Interviewer: How does a nanobody grip a helical surface where a few hydrophobic side chains lie among many acidic ones? That is the problem at this site on antibiotic biosynthesis monooxygenase from Cupriavidus.

The target: MHTVVRTYSGSGASELFDLLAQHKDEIEPLMREVQGLLSYTLVRGDAGGFSVTTCTDKAGTDESVKVAKTWIAEHATGISVGAPTITEGTVIVQSK

The starting nanobody: EVQLVESGGGVVQPGGSLRLSCAASGSINGYNYFAWYRQAPGKQRELVALIGTRTKTKSADSVKGRFTISRVNAKDTVYLQMNSLRPEDTALYYCYMIRFRDDEIHSYWGQGTLVTVSS

Predicted complex (target, then binder):
Amino acid sequence: MHTVVRTYSGSGASELFDLLAQHKDEIEPLMREVQGLLSYTLVRGDAGGFSVTTCTDKAGTDESVKVAKTWIAEHATGISVGAPTITEGTVIVQSK
Amino acid sequence: EVQLVESGGGVVQPGGSLRLSCAASGSINGYNYFAWYRQAPGKQRELVALIGTRTKTKSADSVKGRFTISRVNAKDTVYLQMNSLRPEDTALYYCYMIRFRDDEIHSYWGQGTLVTVSS
């Protein structure tokens, strides 16, 4: 079980998360197509936001990063935002 | 390289029905996400309906209960059944796919099919 956190900050990040919120009904089903997806959480922060994606293995979390990059490139034209900071690792504890 | 070709558009009176088809040039088996979008003159492109591999569907509120998306993998085709059509449904309708294949992720757009609902 593997988790990736994608964090967006700086110029354009707030505008990006406005767009992501408007398209939440597209994003949720898209992320469900990621291989081995166990959970996906998209969180707006003060000056941008982050996502937390957990999959059965790293192949799934790597796929989720590619899916997000593809979707943002296709739908977020005109928003100048840098690449996200990626933090990832093997899950030690998960509780519902 | 996958090509998406839409068909089934045309002119219809309010209250009528149309069925749009989106034929893919290659297999749609596996992890594929499909959507129909539409764009009316002077407006931004908007989501109409979507379907994934696990048969989860969603429709935009503006078409909820009237439009139904479906897919038939054996025909490599995605459909949009449009019922109770209204003049505001007049738009160019596009098929969209994100394909998950061989550790690559690609998006594809069709050329569009025109739907005109004359009042």
């Amino acid at each position: 079980m593997h988790t990736v956190v994608r964090t967006y900050s700086g110029s354009g990040a707030s505008e990006l998360f406005d767009l992501l919120a408007q398209h939440k009904d597209e994003i949720e089903p898209l992320m469900r197509e990621v291989q081995g997806l166990l959970s996906y959480t998209l969180v707006r922060g003060d000056a941008g936001g982050f996502s937390v994606t957990t999959c059965t293995d790293k192949a799934g979390t790597d796929e989720s990063v590619k899916v997000a990059k593809t979707w943002i490139a296709e739908h977020a034209t005109g928003i100048s935002v840098g690449a996200p900071t990626i933090t990832e690792g093997t899950v030690i504890v998960q509780s519902k | 390289e996958v090509q998406l070709v839409e068909s089934g558009g045309g002119v219809v009176q309010p209250g009528g029905s149309l069925r749009l088809s989106c034929a893919a040039s290659g297999s749609i088996n596996g992890y594929n996400y499909f959507a129909w979008y539409r764009q009316a003159p002077g407006k931004q492109r908007e989501l109409v309906a979507l379907i994934g591999t696990r048969t989860k569907t969603k429709s935009a509120d503006s078409v909820k209960g009237r439009f139904t998306i479906s897919r038939v993998n054996a025909k490599d085709t995605v459909y949009l059944q449009m019922n109770s059509l209204r003049p505001e449904d007049t738009a160019l309708y596009y098929c969209y796919m994100i394909r998950f294949r061989d550790d690559e992720i690609h998006s594809y757009w069709g050329q569009g099919t025109l739907v005109t609902v004359s009042s």

Designer: Every structure and outcome here is computed rather than measured. Numbering runs sequentially along each chain, not by an antibody scheme. Swapped residues are the binder's, and those they touch are the target's. Each mutant is made from, and compared with, the best design so far, the reference.

Interviewer: Take Tyr31Arg/Arg54Val/Thr55Val. Tyr31 in CDR1 and Thr55 in CDR2 have no lasting contacts, while Arg54 hydrogen-bonds to the Arg32 backbone. Is this mutant a stronger binder than the start?

Designer: Yes, predicted stronger, and it becomes the reference. Arg31 forms a salt bridge with Glu63, touches Gln35 and hydrogen-bonds to the Glu33 backbone. Both valines bond to Glu33 through their backbones, and Val55 rests against Pro29 and Arg32. Charge pairing and a closer CDR2 may both help, but no swap can take sole credit.

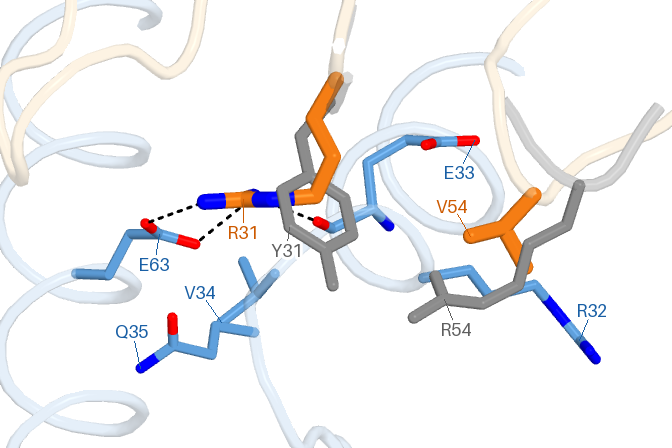
Arg54Val and Tyr31Arg near target Arg32, Glu33, Gln35 and Glu63, with old side chains gray, new ones orange and target residues blue. These views use one predicted model apiece and draw its polar contacts as dashes; the text follows the consensus of the predictions, so the two can differ.

Interviewer: Binder Tyr33, in CDR1, lies against Leu30 and Glu33. Is Tyr33Phe beneficial, detrimental or neutral?

Designer: Neutral in the prediction, so the reference stays. Phe33 touches Glu26, Pro29 and Leu30, suggesting that the ring suffices without its hydroxyl.

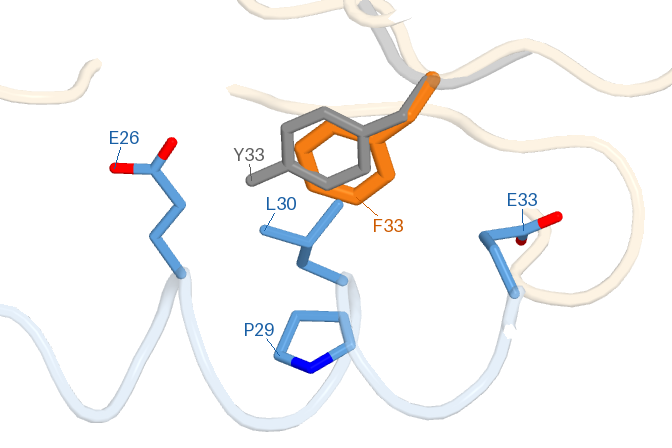
Tyr33Phe beside target Glu26, Pro29, Leu30 and Glu33.

Interviewer: Does Tyr33Arg, replacing that same ring over Leu30 and Glu33, damage the interface?

Designer: Yes, predicted binding suffers. Arg33 keeps both contacts and adds a salt bridge with Glu26 and a hydrogen bond to its backbone. These apparently do not make up for losing a ring beside a hydrophobic patch.

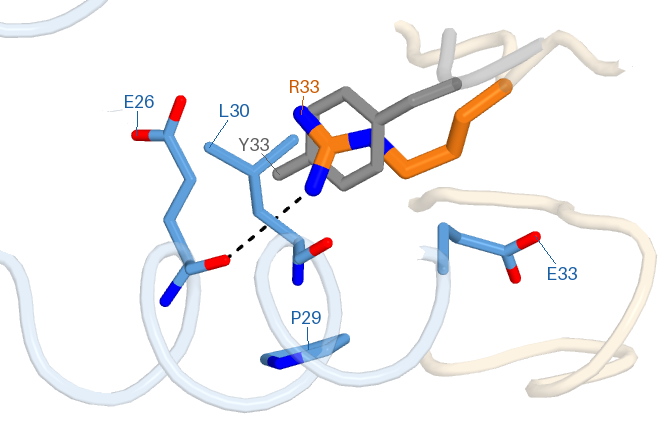
Tyr33Arg beside target Glu26, Pro29, Leu30 and Glu33.

Interviewer: In CDR2, Leu50 touches Pro29, and Val54 holds Glu33. Does Leu50Phe/Val54Phe leave binding better or worse?

Designer: Worse, as modelled. Phe50 still meets Pro29, but Phe54 lets go of Glu33, and binder Lys58 loses its bonds to Asp25. The bulkier rings may shift CDR2.

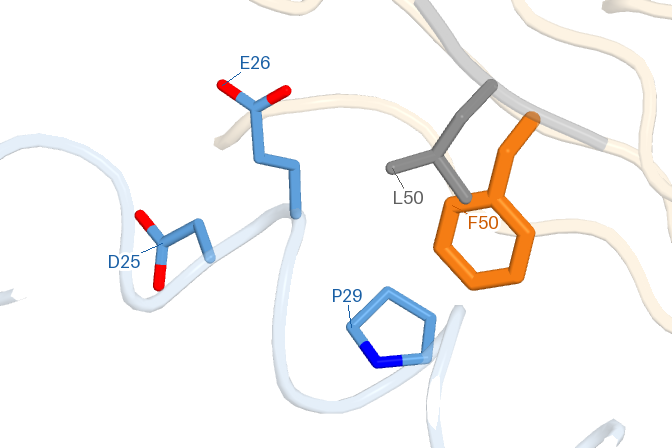
Leu50Phe near target Asp25, Glu26 and Pro29.

Interviewer: Tyr33 covers Leu30 and Glu33, Gly52 in CDR2 grazes Glu33, and the backbone of Asp103 in CDR3 bonds to Lys66. With Tyr33Asn/Gly52His/Asp103Glu, is binding tightened or loosened?

Designer: Greatly loosened, by the prediction. The binder cannot be placed reliably, so there are no contacts to interpret. Ring loss and crowding at position 52 are possible causes.

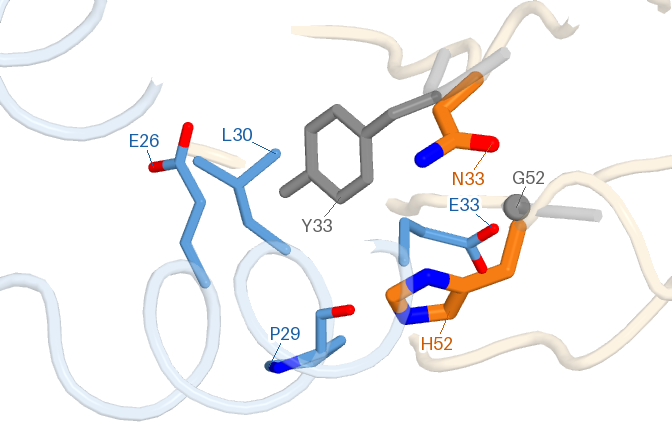
Tyr33Asn and Gly52His laid onto the reference pose, near target Glu26, Pro29, Leu30 and Glu33.

Interviewer: Arg31 reaches Glu33, Gln35 and Glu63, while Tyr33 meets Leu30 and Glu33. Is Arg31Ser/Tyr33Arg a stronger binder than the reference?

Designer: No, predicted far weaker, with no trustworthy binding arrangement. Tyr33Arg alone costs less, which suggests that Arg31 matters, perhaps through its salt bridge.

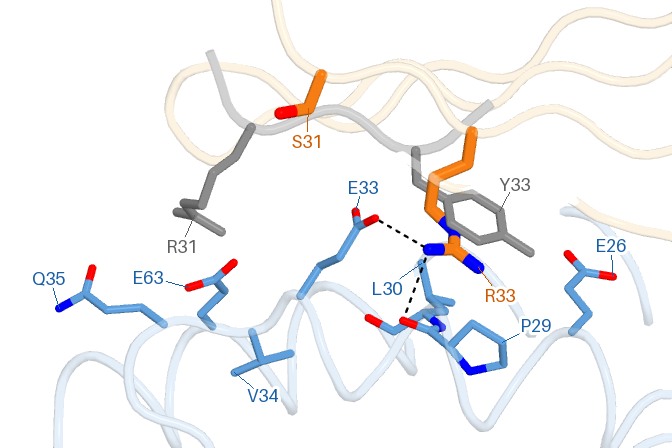
Tyr33Arg and Arg31Ser near target Glu26, Leu30, Glu33, Gln35 and Glu63.

Interviewer: Leu50 sits on Pro29, and Phe100 in CDR3 lies against Glu33, Glu63 and Val67. Choose a label for Leu50Gly/Phe100Gly: beneficial, detrimental or neutral.

Designer: Severely detrimental, as computed, and the placement is uncertain. Glycine removes both hydrophobic side chains and frees the backbone, and either effect could hurt.

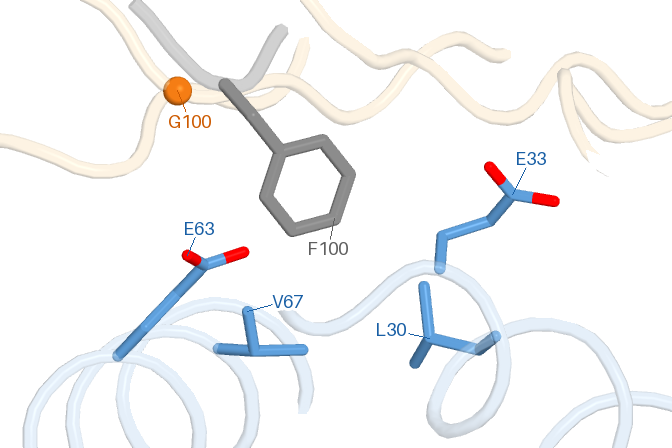
Phe100Gly near target Leu30, Glu33, Glu63 and Val67.

Interviewer: In CDR3, Tyr96 touches His75, and Asp103 has its backbone bond to Lys66. Does Tyr96Ser/Asp103Gly damage the interface?

Designer: No, it is expected to benefit binding, and both swaps enter the reference. Ser96 has no persistent contact, and Gly103 keeps the backbone bond. The contacts don't explain the gain, though shedding a negative charge near an acidic target may help.

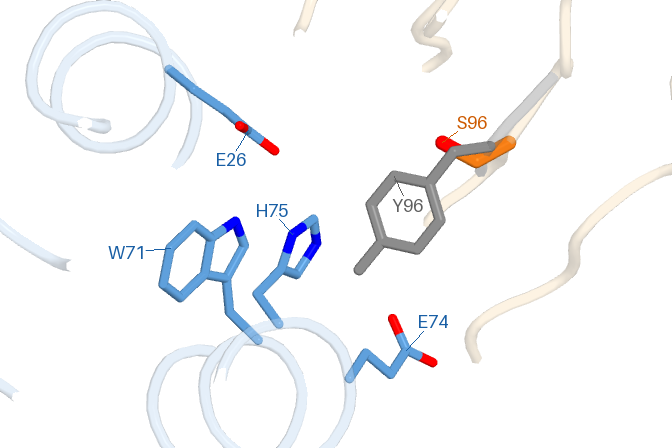
Tyr96Ser near target Glu26, Trp71, Glu74 and His75.

Interviewer: Ile98 in CDR3 touches Leu30, alongside Phe100 on Glu33, Glu63 and Val67. Tell me whether Ile98Trp/Phe100Asn binds better or worse.

Designer: Far worse, in the prediction. Trp98 reaches Leu30, Val67, Thr70 and Trp71, while Asn100 only hydrogen-bonds to Glu63. Either the missing phenyl ring or the added bulk could be responsible, despite tryptophan's wider reach.

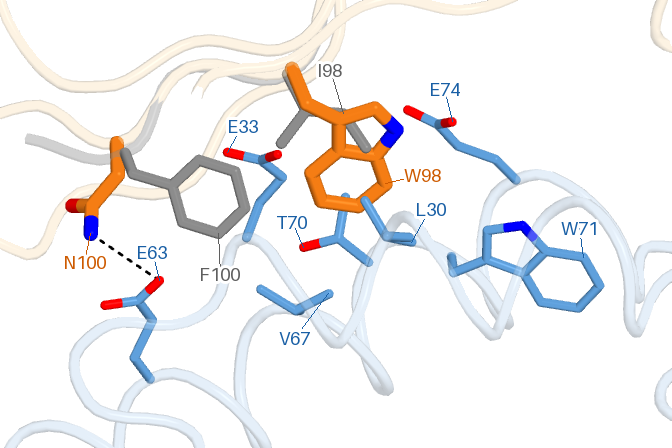
Ile98Trp and Phe100Asn near target Leu30, Glu63, Val67, Thr70 and Trp71.

Interviewer: Tyr33Met/Lys58Ile/Phe100His replaces the rings over Leu30 and Val67, plus the CDR2 lysine paired with Asp25. Is binding tightened or loosened?

Designer: Sharply loosened, as modelled, with no dependable picture of the complex. Poorer hydrophobic cover and a lost charge pair are plausible causes that cannot be separated.

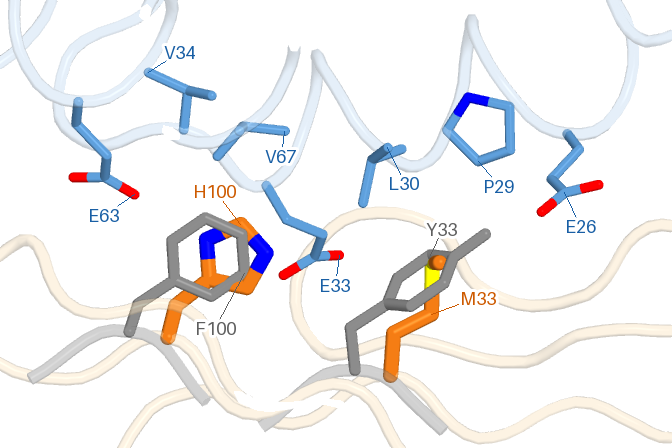
Phe100His and Tyr33Met near target Pro29, Leu30, Glu33, Glu63 and Val67.

Interviewer: Tyr33 touches Leu30 and Glu33, and Ile105 in CDR3 touches Glu63, Lys66, Val67 and Thr70. Is Tyr33Phe/Ile105Val a stronger binder?

Designer: Yes, predicted stronger, making it the new reference. Phe33 adds Pro29, Val105 keeps just Lys66 and Val67, and binder Phe100 gains Leu30. Since Tyr33Phe alone is neutral in an earlier background, the smaller valine or the combination may let the rings settle better.

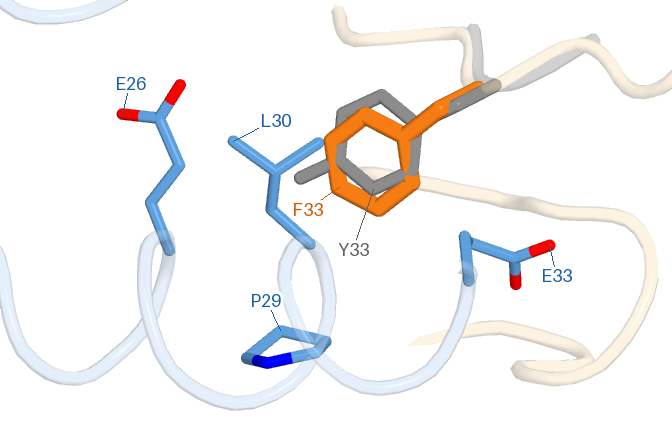
Tyr33Phe among target Glu26, Pro29, Leu30 and Glu33.

Interviewer: Thr57 in CDR2 has no regular partner on the target. Is Thr57Ala beneficial, detrimental or neutral?

Designer: Beneficial, as computed, and it is carried forward. Ala57 has no regular partner either. Binder Val55 gains packing against Glu33 and Ile98 against Val67, while Lys58 loses its salt bridge and Phe100 leaves Leu30. The effect seems indirect, and these mixed changes don't explain it.

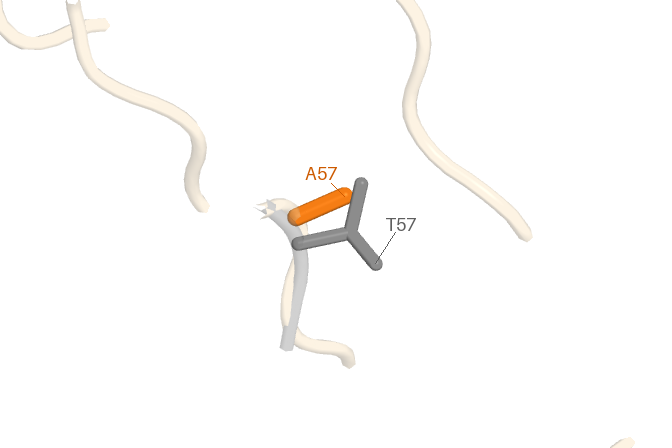
Thr57Ala, with no target residue close enough to draw.

Interviewer: Val54 and Val55 hold Glu33, Val55 also touches Pro29 and Arg32, and Ser107 in CDR3 hydrogen-bonds to Glu74. Can you tell me whether Val54Arg/Val55Thr/Ser107Ala damages the interface?

Designer: No, predicted binding holds, and the reference is unchanged. Arg54 and Thr55 keep the backbone bonds to Glu33 and add hydrogen bonds to the Val34 and Pro29 backbones, while Ala107 rests against Glu74. This CDR2 stretch may rely mainly on its backbone.

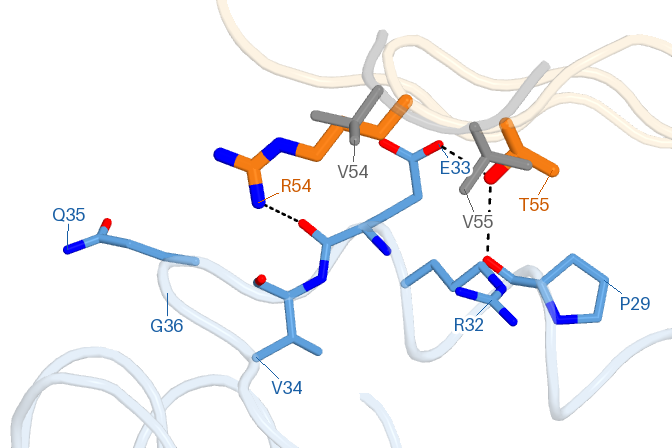
Val55Thr and Val54Arg near target Pro29, Arg32, Glu33 and Val34.

Interviewer: Phe33 covers Pro29, Leu30 and Glu33, Phe100 covers Glu33, Glu63 and Val67, and Ser107 bonds to Glu74. Does Phe33Leu/Phe100Asn/Ser107Gly bind better or worse?

Designer: Much worse, by the prediction. Leu33 misses Pro29, Asn100 hydrogen-bonds to Glu33 and Glu63 but leaves Val67, and Gly107 only brushes the target. Binder Arg31 also trades its Glu63 salt bridge for one with Glu33. The new polar bonds seem a poor substitute for ring packing.

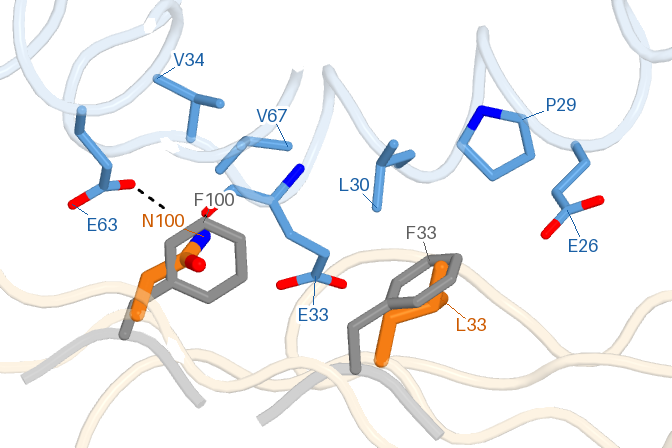
Phe100Asn and Phe33Leu near target Pro29, Leu30, Glu33, Glu63 and Val67.

Interviewer: With Phe100Arg alone, replacing the ring on Glu33, Glu63 and Val67, is binding tightened or loosened?

Designer: Loosened, as modelled. Arg100 touches the same residues and forms a salt bridge with Glu63, but binder Ile98 loses Leu30 and Val67. The ring probably supports a hydrophobic cluster that arginine cannot.

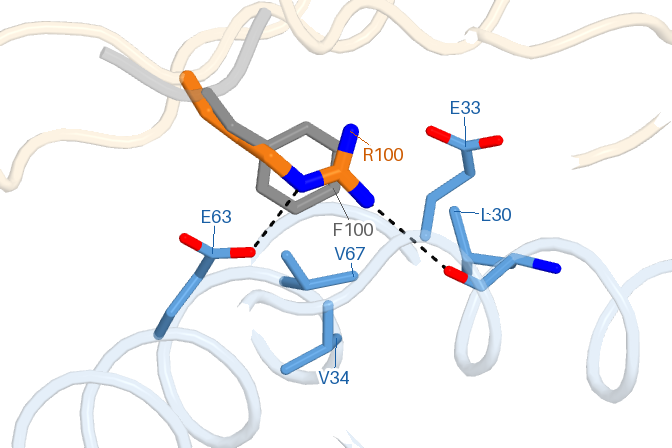
Phe100Arg near target Leu30, Glu33, Glu63 and Val67.

Interviewer: Leu50 meets Pro29, and Val105 meets Lys66 and Val67. Is Leu50Ile/Val105Trp a stronger binder?

Designer: No, predicted weaker. Ile50 keeps Pro29, and Trp105 spreads onto Glu33, Val34, Glu63 and Thr70. However, binder Ile98 loses Val67 and Phe100 loses Glu33. Tryptophan may displace its neighbours, though Ile50 could share the blame.

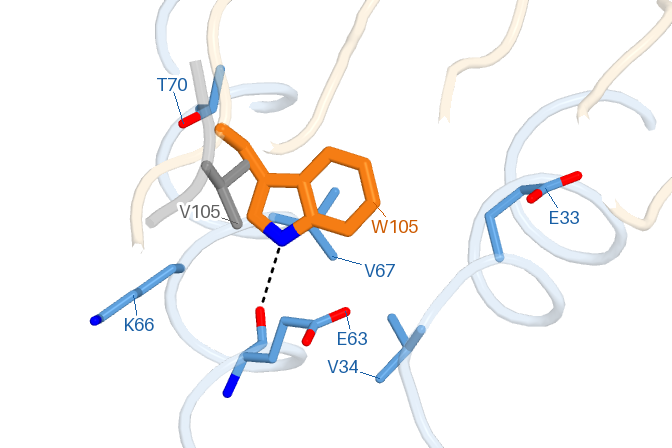
Val105Trp near target Glu33, Val34, Glu63, Lys66, Val67 and Thr70.

Interviewer: Asn32 in CDR1 skims Glu33, the Thr53 backbone in CDR2 bonds to it, and Ser107 bonds to Glu74. Is Asn32Lys/Thr53Ala/Ser107Ala beneficial, detrimental or neutral?

Designer: Neutral, as computed, so it is not kept. Lys32 stays marginal, Ala53 retains the backbone bond, and Ala107 leans on Glu74. Neither hydroxyl appears essential.

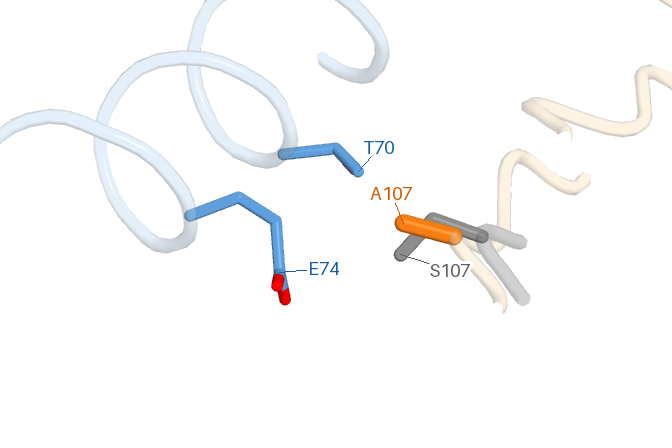
Ser107Ala near target Thr70 and Glu74.

Interviewer: Which design is best overall?

Designer: The one carrying Tyr31Arg/Tyr33Phe/Arg54Val/Thr55Val/Thr57Ala/Tyr96Ser/Asp103Gly/Ile105Val. It is predicted to bind far better than the start, with a confidently modelled interface.

Its sequence: EVQLVESGGGVVQPGGSLRLSCAASGSINGRNFFAWYRQAPGKQRELVALIGTVVKAKSADSVKGRFTISRVNAKDTVYLQMNSLRPEDTALYYCSMIRFRDGEVHSYWGQGTLVTVSS

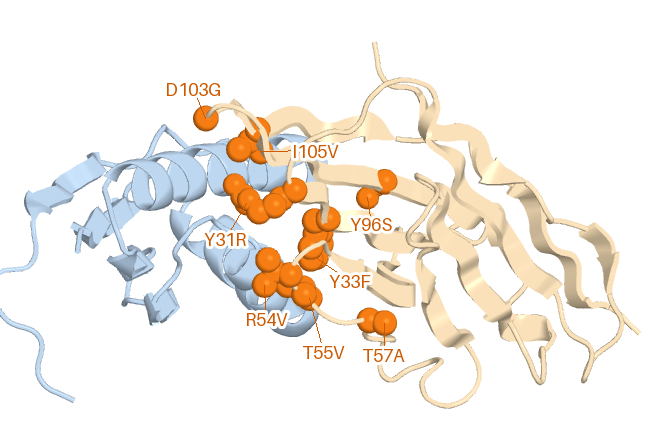
The whole final complex, with the target pale blue, the binder pale orange and side chains that differ from the start as orange spheres.

Interviewer: What does this target want from a binder?

Designer: The predictions favor hydrophobic cover over target Pro29, Leu30 and Val67, from phenylalanine or tyrosine at binder position 33, phenylalanine at 100, and modest aliphatic side chains at 50, 98 and 105. Around that core, they favor Arg31 paired with target Glu63, and backbone bonds from positions 53 to 55 to target Glu33. Binder framework residues Tyr37 and Trp109 hydrogen-bond to Glu26 and Glu74, though no swap tests them. Small side chains suit binder positions 57, 96 and 103, the last two judged only together.

The predictions disfavor replacing either core ring with a charged or small polar residue, even when it gains a salt bridge or hydrogen bond. Mutants that put bulky aromatics at 50, 54, 98 or 105 also fare worse, although each carries more than one swap.